# Fitting a minibinder to an ArsR/SmtB transcription factor

How do you hold on to a stretch of protein that offers exposed backbone, greasy side chains and nearby charges all at once? The backbone needs hydrogen-bond partners, the grease needs covering, and the charges need water or a counterpart. That was the problem posed by our target, an ArsR/SmtB family transcription factor from Thiomicrorhabdus.

Here is the target sequence: MSELQQSAQFFKALSEPVRLRILNLLLHSDAEICVCALIEALDIPQSVISRHLAYLRKAELVQARREGVWMHYSLHAQMPTMYRSVLAEFKRGSLSEPQLKADFDKIGCVLCVSA

And here is the starting design, a 94-residue minibinder: SLSLSIYQVRIIDERDGEVLTVIASKPITLGELGEILKEGLKRPAVREFLNKYGEDVTPEDFERLAKLYEKAELEYKNNTVVISRREFIKLVKQ

This is the structural model for those sequences.
């Protein structure tokens, strides 16, 4: 895949509000987030969140780690410098957006049980 | 600007790997964990996890835990605390 095609894929991945909400939470986290916490914080059906996480994983923006039956998500460890720069700029302004602020506040008080 | 982080407390049932996860925007004390789980008992999934093997964990148990351990710091490693469910229930019911 050419660098131009990778860049296009990157910007396409960012053009979806649900994926931006997921990335916002991961960008503000120093640790992995269990998928159950993402579901709880975003208040979106599990199937929808799982589909967007798969999209982000395929785009190499997030990585998943399985622990037993659980999936834990974090930002992909091997991101091009341009991706990191764009995401850093998004993060800097993100919490001024009401939905992203609400998601951030909600993740900071999540309680969930996962199997 | 300030970097905000999440902190996790994971109470793990070592028998089957089921986990109760509490996320906060700062490290919490054992007492604060108690307050969170007192409210959490209103949720069937949380109640079922805490009473999985016939325990009778009540809101009053957590109210007592919260008062007794108000300042008891949890030991985070990489923004995460892991507690055995069995040991946690033992502490709650003591």
């Amino acid at each position: 895949m050419s660098e131009l095609q990778q860049s296009a894929q990157f910007f396409k991945a960012l053009s979806e509000p649900v994926r931006l909400r997921i990335l916002n939470l991961l960008l503000h986290s120093d640790a992995e987030i269990c998928v159950c916490a993402l579901i709880e914080a975003l208040d979106i059906p599990q199937s929808v969140i799982s589909r967007h996480l798969a999209y982000l994983r395929k785009a190499e923006l997030v990585q998943a780690r399985r622990e037993g039956v659980w999936m834990h998500y974090s930002l992909h460890a091997q991101m091009p410098t341009m991706y990191r720069s764009v995401l850093a700029e998004f993060k800097r302004g993100s919490l001024s957006e009401p939905q992203l602020k609400a998601d951030f506040d909600k993740i900071g008080c999540v309680l969930c049980v996962s199997a | 600007s300030l970097s905000l982080s999440i902190y996790q407390v994971r109470i793990i049932d070592e028998r089957d790997g089921e986990v109760l996860t509490v996320i906060a925007s700062k490290p919490i004390t054992l007492g604060e964990l108690g307050e969170i789980l007192k409210e959490g008992l209103k949720r069937p999934a949380v109640r079922e996890f805490l009473n999985k093997y016939g325990e009778d964990v009540t809101p009053e148990d957590f109210e007592r835990l919260a008062k007794l351990y108000e300042k008891a710091e949890l030991e985070y490693k990489n923004n995460t605390v892991v507690i055995s469910r069995r040991e946690f229930i033992k502490l709650v019911k003591q």

Every structure, and every gain, loss or tie, was estimated by computation rather than measured.

At the outset, the binder's second strand paired with the target's backbone near its C-terminus. Two binder helices helped cover the target's L111 and V113, while the binder's N-terminal loop lay against its F104 and I107. Each step mutated the best design so far, which I'll call the baseline.

## 1. L20F and R43E

Predicted affinity after L20F and R43E stood far below the baseline's, and we kept neither. L20, on the second strand, had rested against the target's L111 and V113. R43, in a loop, had formed a salt bridge with the target's E40 and a hydrogen bond to its L111 backbone. The variant could not be placed reliably. Phenylalanine may have crowded the interface, or glutamate may have repelled the target's E40; we couldn't separate the two.

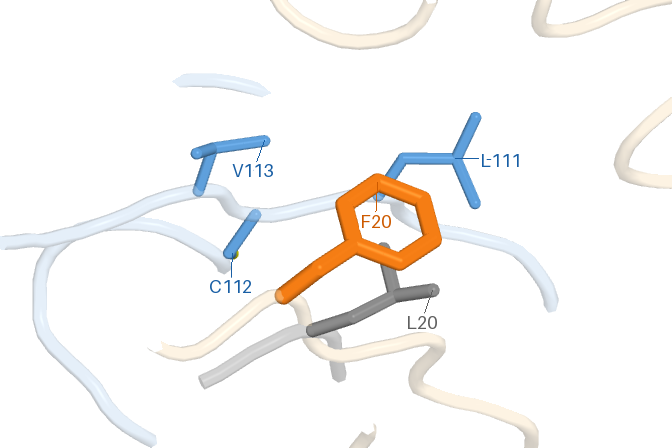
L20F beside the target's L111, C112 and V113, with the old side chain gray, the new one orange and target residues blue. The close-ups each come from a single predicted structure, whose polar contacts are dashed; only those that persist from model to model count as bonds in the text.

## 2. I23L

Swapping in I23L left an about equally good binder in the prediction, so the baseline stayed. Like isoleucine, leucine at this second-strand position touched the target's I107 and V110 and paired with its V110 backbone. A backbone hydrogen bond to the target's C109 disappeared, while the binder's I6 gained one to the target's H28. These similarly sized hydrocarbons seemed interchangeable.

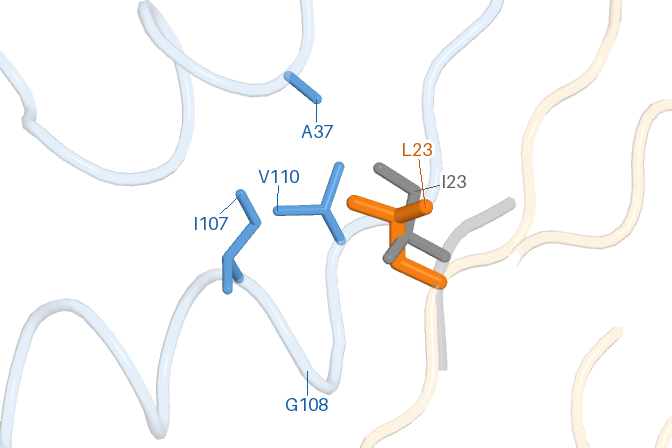
I23L near the target's A37, I107, G108 and V110.

## 3. V22Q and V46M

Together, V22Q and V46M appeared strongly unfavorable to modelled binding, and both were dropped. V22, on the second strand, had only grazed the target's V110 and L111; V46, in the second helix, had sat against that same leucine. No trustworthy arrangement of the complex emerged. A polar amide beside a greasy patch could have been responsible, as could the longer methionine.

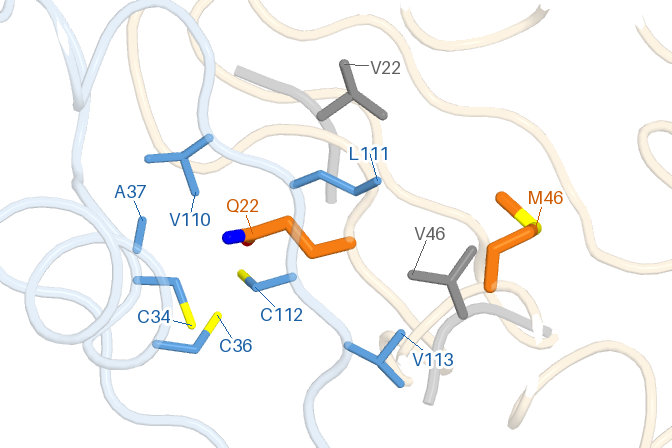
V22Q and V46M, with the variant laid onto the earlier design's pose, near the target's V110, L111, C112 and V113.

## 4. L4I

We altered the N-terminal loop with L4I, and the predicted grip stayed about as it was. Leucine had touched the target's F104. Isoleucine also reached its H28 and I107, with backbone hydrogen bonds to its H28 and D30. But the binder's I6 lost the target's S29, and the binder's Q8 lost a hydrogen bond to the target's E32 backbone. The trade apparently balanced, and we kept leucine.

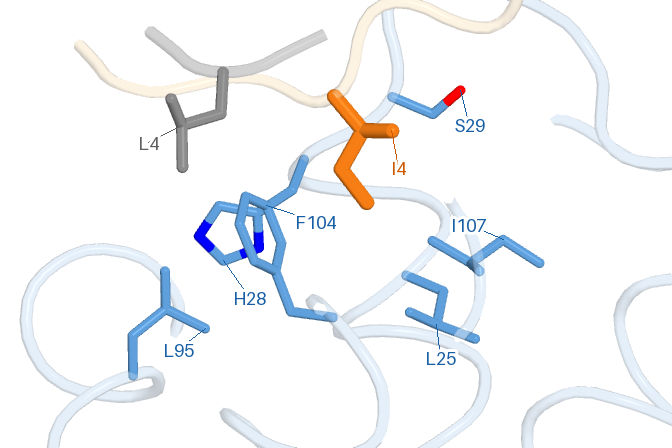
L4I among the target's H28, F104 and I107.

## 5. L20W

With L20W, computed affinity fell far below the baseline's, so leucine remained. Where leucine had fitted against the target's L111 and V113, tryptophan left us without a dependable model of the complex. This time the mutation came alone. The likely reading was that a large, rigid ring didn't fit beside the paired strands, which might also apply to the phenylalanine in step 1.

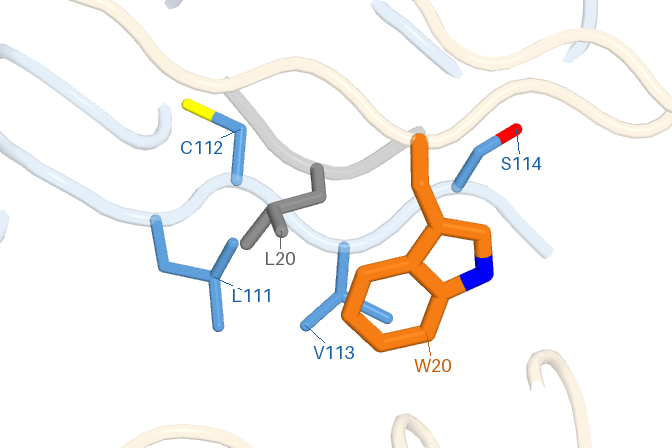
L20W beside the target's L111, C112, V113 and S114.

## 6. R10N

Putting in R10N gave a binder expected to be about as good, and the baseline was unchanged. Arginine, on the first strand, had touched the target's W70 and formed a salt bridge with its E67. Asparagine kept only the tryptophan contact. Why so little effect? Perhaps because charges that pair up give up favorable interactions with water, leaving little net benefit.

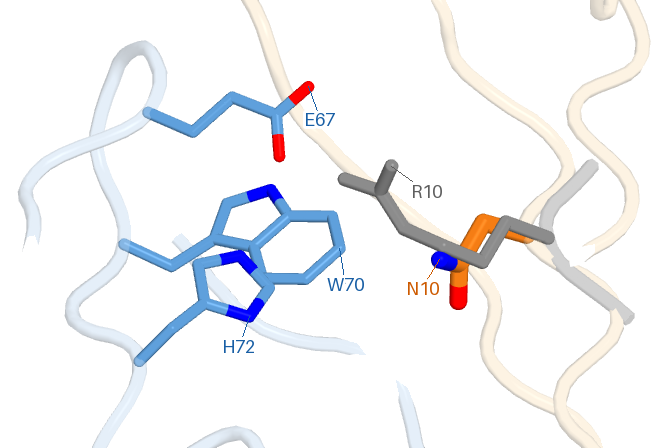
R10N near the target's E67, W70 and H72.

## 7. A24R

A24R appeared favorable to predicted binding, and it entered the baseline. Alanine, on the second strand, had hardly reached the target's G108. Arginine lay against the target's C109 and hydrogen-bonded to the backbone of its C109 and V110. A long side chain tipped with hydrogen-bond donors suits exposed carbonyls, which plausibly explained the gain.

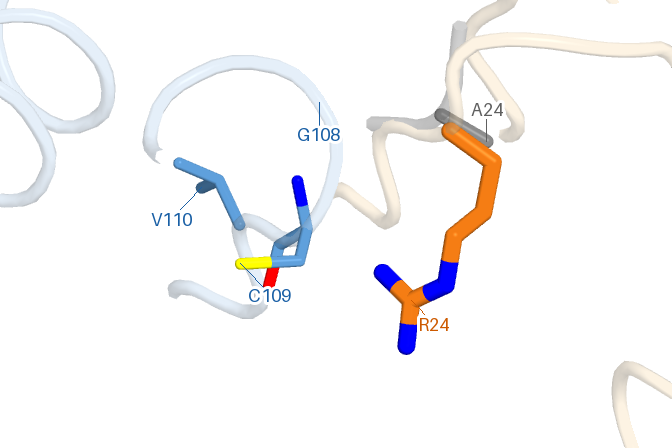
A24R beside the target's G108, C109 and V110.

## 8. Q8S and R24L

The binder next received Q8S and R24L, and its modelled grip loosened sharply; we retained glutamine and arginine. On the first strand, serine lost glutamine's hydrogen bond to the target's E32 backbone and found no lasting partner. Leucine couldn't donate arginine's side-chain hydrogen bonds and merely brushed the target's I107 and G108. The binder's L20 and I23 lost contacts too. Removing polar links probably mattered, but neither mutation could take the blame alone.

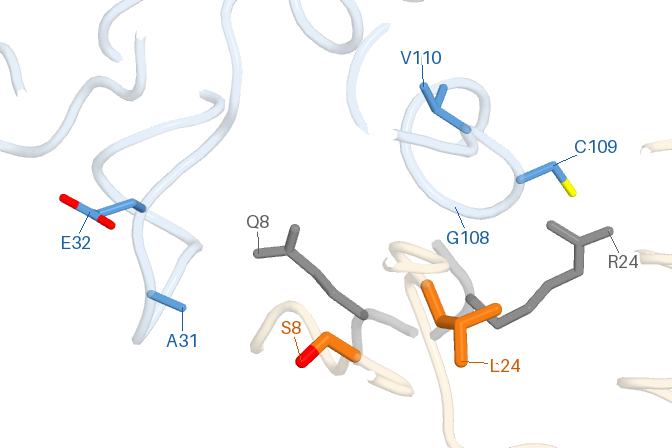
R24L and Q8S with the target's E32, G108, C109 and V110.

## 9. V19L

Predicted affinity after V19L stood about level with the baseline's, so it wasn't adopted. At this second-strand position, leucine preserved valine's backbone hydrogen bond to the target's S114 and added contact with its W70. Elsewhere, the binder's R24 lost its hydrogen bond to the target's C109, and the binder's R10 sat near the like-charged R65 of the target. Those changes may have offset the extra hydrophobic contact.

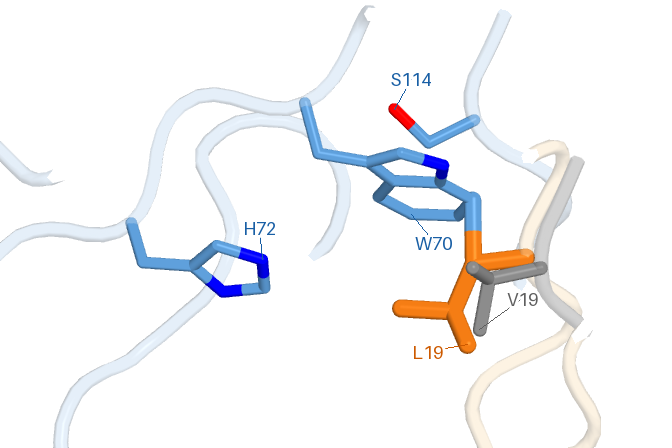
V19L near the target's W70, H72 and S114.

## 10. L20I

Swapping in L20I left an equally good binder, or nearly so, by computation, and we stayed with leucine. Isoleucine kept the contact with the target's V113 but lost its L111, while the binder's V46 also reached the target's V113. Set beside the aromatic attempts, this suggested that position 20 tolerated a change of shape more readily than added bulk.

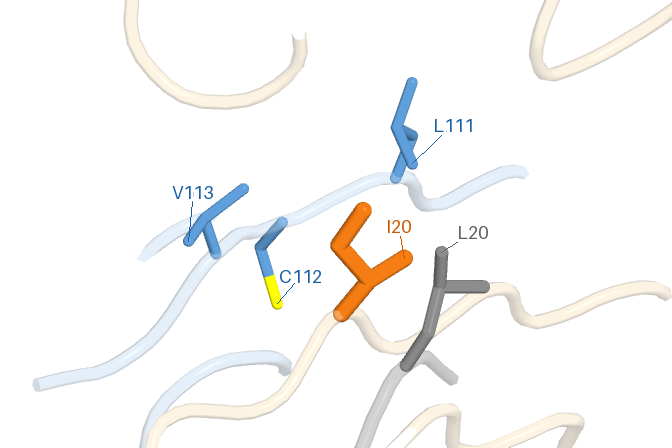
L20I beside the target's L111, C112 and V113.

## 11. I23Y

In the model, I23Y was strongly favorable to binding, and it joined R24 in the baseline. Isoleucine had by then engaged only the target's V110. Tyrosine kept that contact and the backbone pairing, reached the target's I33, A37 and I107, and hydrogen-bonded to its C34 backbone. The ring seemed to fill a hydrophobic recess, with a polar partner waiting for the hydroxyl. The binder's I6 also gained the target's L25 and H28, although the binder's R24 left the target's C109 and its L20 left the target's V113.

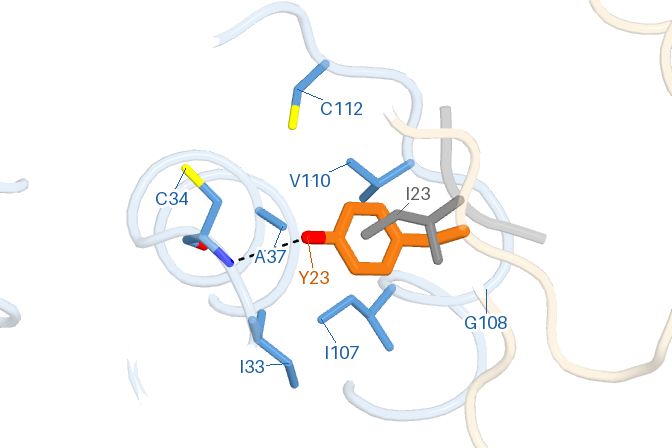
I23Y among the target's I33, C34, A37, I107 and V110.

## 12. S5R

We changed the N-terminal loop by S5R, and the predicted grip loosened, so serine stayed. Serine had been only marginally in touch with the target's H28 and F104. Arginine formed a salt bridge with the target's D30, which sounds attractive, and the contacts didn't explain the decline.

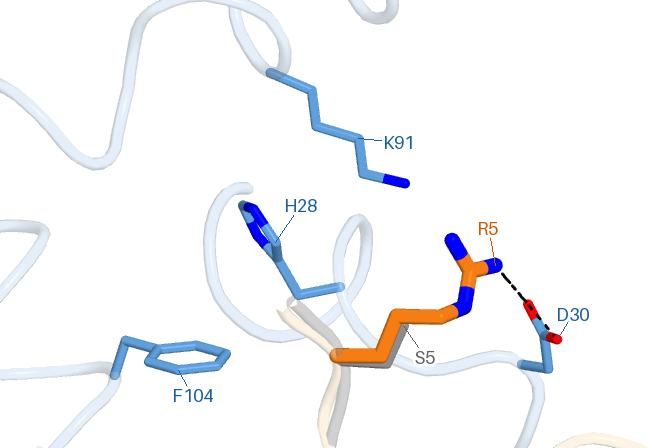
S5R near the target's H28, D30, K91 and F104.

## 13. L37W

Computed affinity after L37W stood far below the baseline's, and the mutation was discarded. Leucine, in the first helix, had just skimmed the target's L111. Tryptophan made fuller contact there, but the binder's L20 shifted off that residue toward the target's V113, and the binder's F49 lost the target's V113. The bulky ring may have disturbed neighbors that already fitted well.

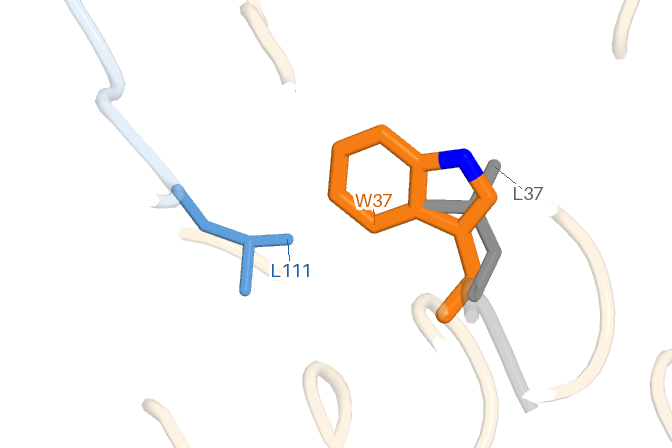
L37W beside the target's L111.

## 14. S5L and I6V

Introducing S5L and I6V left a much weaker predicted binder, and neither was carried forward. Leucine now lay against the target's D30, a poor chemical match. I6 had touched the target's L25, H28, S29, F104 and I107 and bonded to its H28 backbone; the smaller valine retained only the serine contact. The binder's Y23 also lost the target's I33 and I107. The loop and tyrosine may have supported each other, though we couldn't apportion the loss between the mutations.

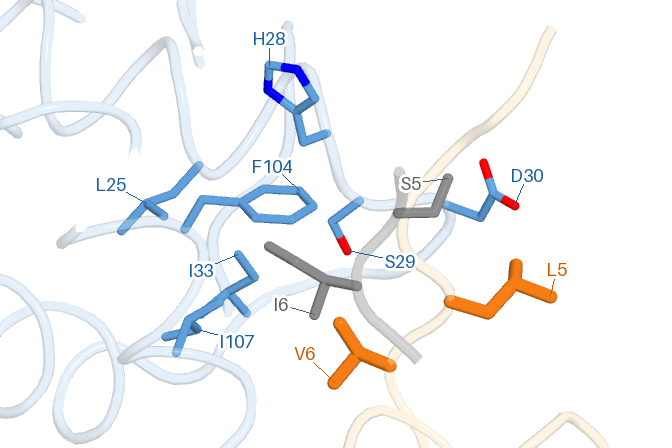
I6V and S5L near the target's L25, H28, S29, D30, F104 and I107.

## 15. I6H

I6H alone appeared highly unfavorable to modelled binding, so isoleucine remained. Histidine held none of isoleucine's contacts and made no persistent ones of its own. The binder's L4 also lost the target's L95, and its Q8 lost the target's E32. A flat, polar ring was presumably ill suited to the largely hydrophobic niche that isoleucine had filled.

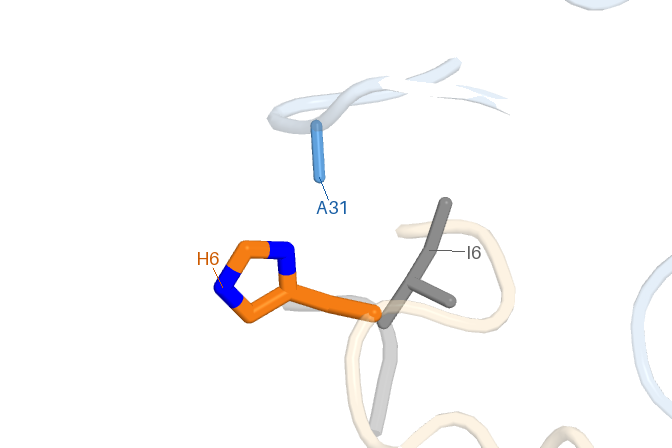
I6H near the target's A31, with the old binder laid onto the new pose.

## 16. V19P and S25N

The binder was altered by V19P and S25N, its predicted grip tightened, and both entered the baseline. Proline, which lacks a backbone NH, gave up valine's hydrogen bond to the target's S114 and met its E67 instead; the binder's E18 picked up that serine. In the loop after the second strand, asparagine kept serine's contact with the target's F104 and added a hydrogen bond to its backbone. The binder's Y23 also reached the target's C112. Either mutation, or both, could have supplied the gain.

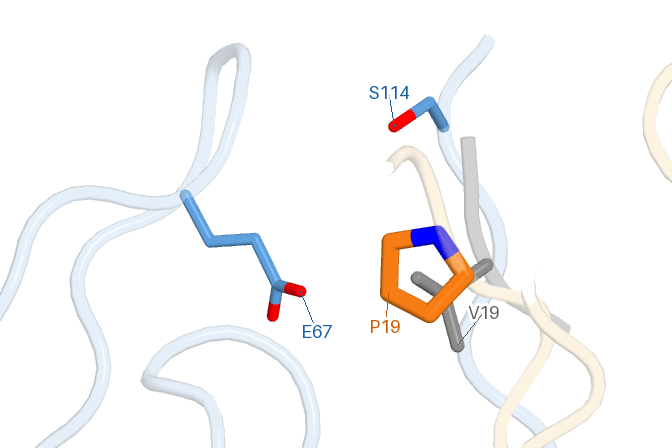
V19P near the target's E67 and S114.

## 17. Y23W and T80I

Predicted affinity after Y23W and T80I stood far below the baseline's, and we kept neither. Tryptophan occupied much the same recess as tyrosine but, lacking the hydroxyl, lost the hydrogen bond to the target's C34 backbone, along with contact to its C112. On the third strand, isoleucine settled against the target's A31, which threonine had scarcely reached. The lost hydrogen bond was a plausible cause, but the pairing left that unproven.

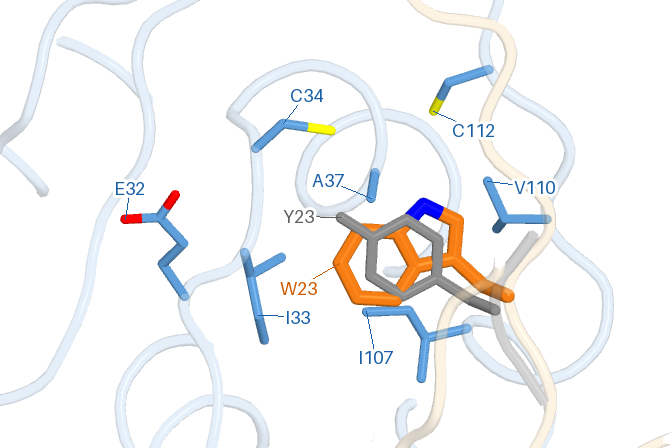
Y23W among the target's I33, C34, A37, I107, V110 and C112.

## What this target wants from a binder

The best design came from step 16 and carried V19P, I23Y, A24R and S25N. It was predicted to bind far better than the starting design, with a confidently modelled interface.

Here is its sequence: SLSLSIYQVRIIDERDGEPLTVYRNKPITLGELGEILKEGLKRPAVREFLNKYGEDVTPEDFERLAKLYEKAELEYKNNTVVISRREFIKLVKQ

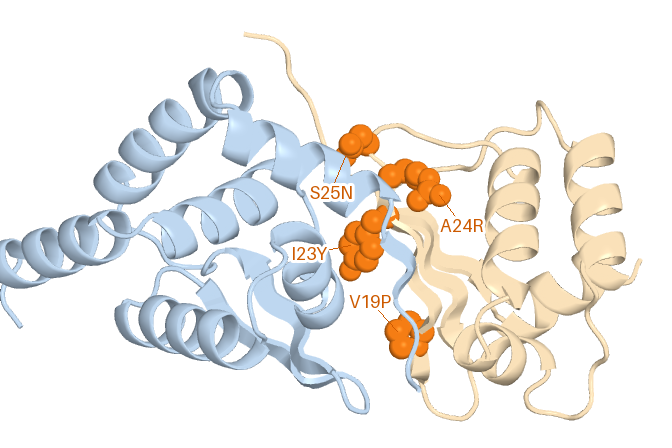
The whole final complex, with the target pale blue, the binder pale orange and the side chains that differ from the start as orange spheres.

So what did the predictions favor? They favored a strand paired with the target's V110 and C112 backbone through binder positions 23 and 21. At 23 they preferred tyrosine, offering a ring to the hydrophobic recess and a hydroxyl to the target's C34 backbone. At 24 they preferred arginine, a long hydrogen-bond donor, although its partner shifted, ending at the target's G108 backbone. Proline at 19 and asparagine at 25 were favored as a pair.

On either side, the predictions favored aliphatic side chains of the right size: isoleucine at binder position 6, against the target's L25, F104 and I107, and leucine or isoleucine at 20, by the target's L111 and V113, with the binder's V46 and F49 helping cover that patch.

They argued against tryptophan at binder positions 20 and 37, histidine at 6 and arginine at 5. Nor did they reliably reward salt bridges: removing one to the target's E67 changed little, and adding one to its D30 came with weaker predicted binding. What they favored was a close hydrophobic fit, supported by hydrogen bonds to the target's backbone.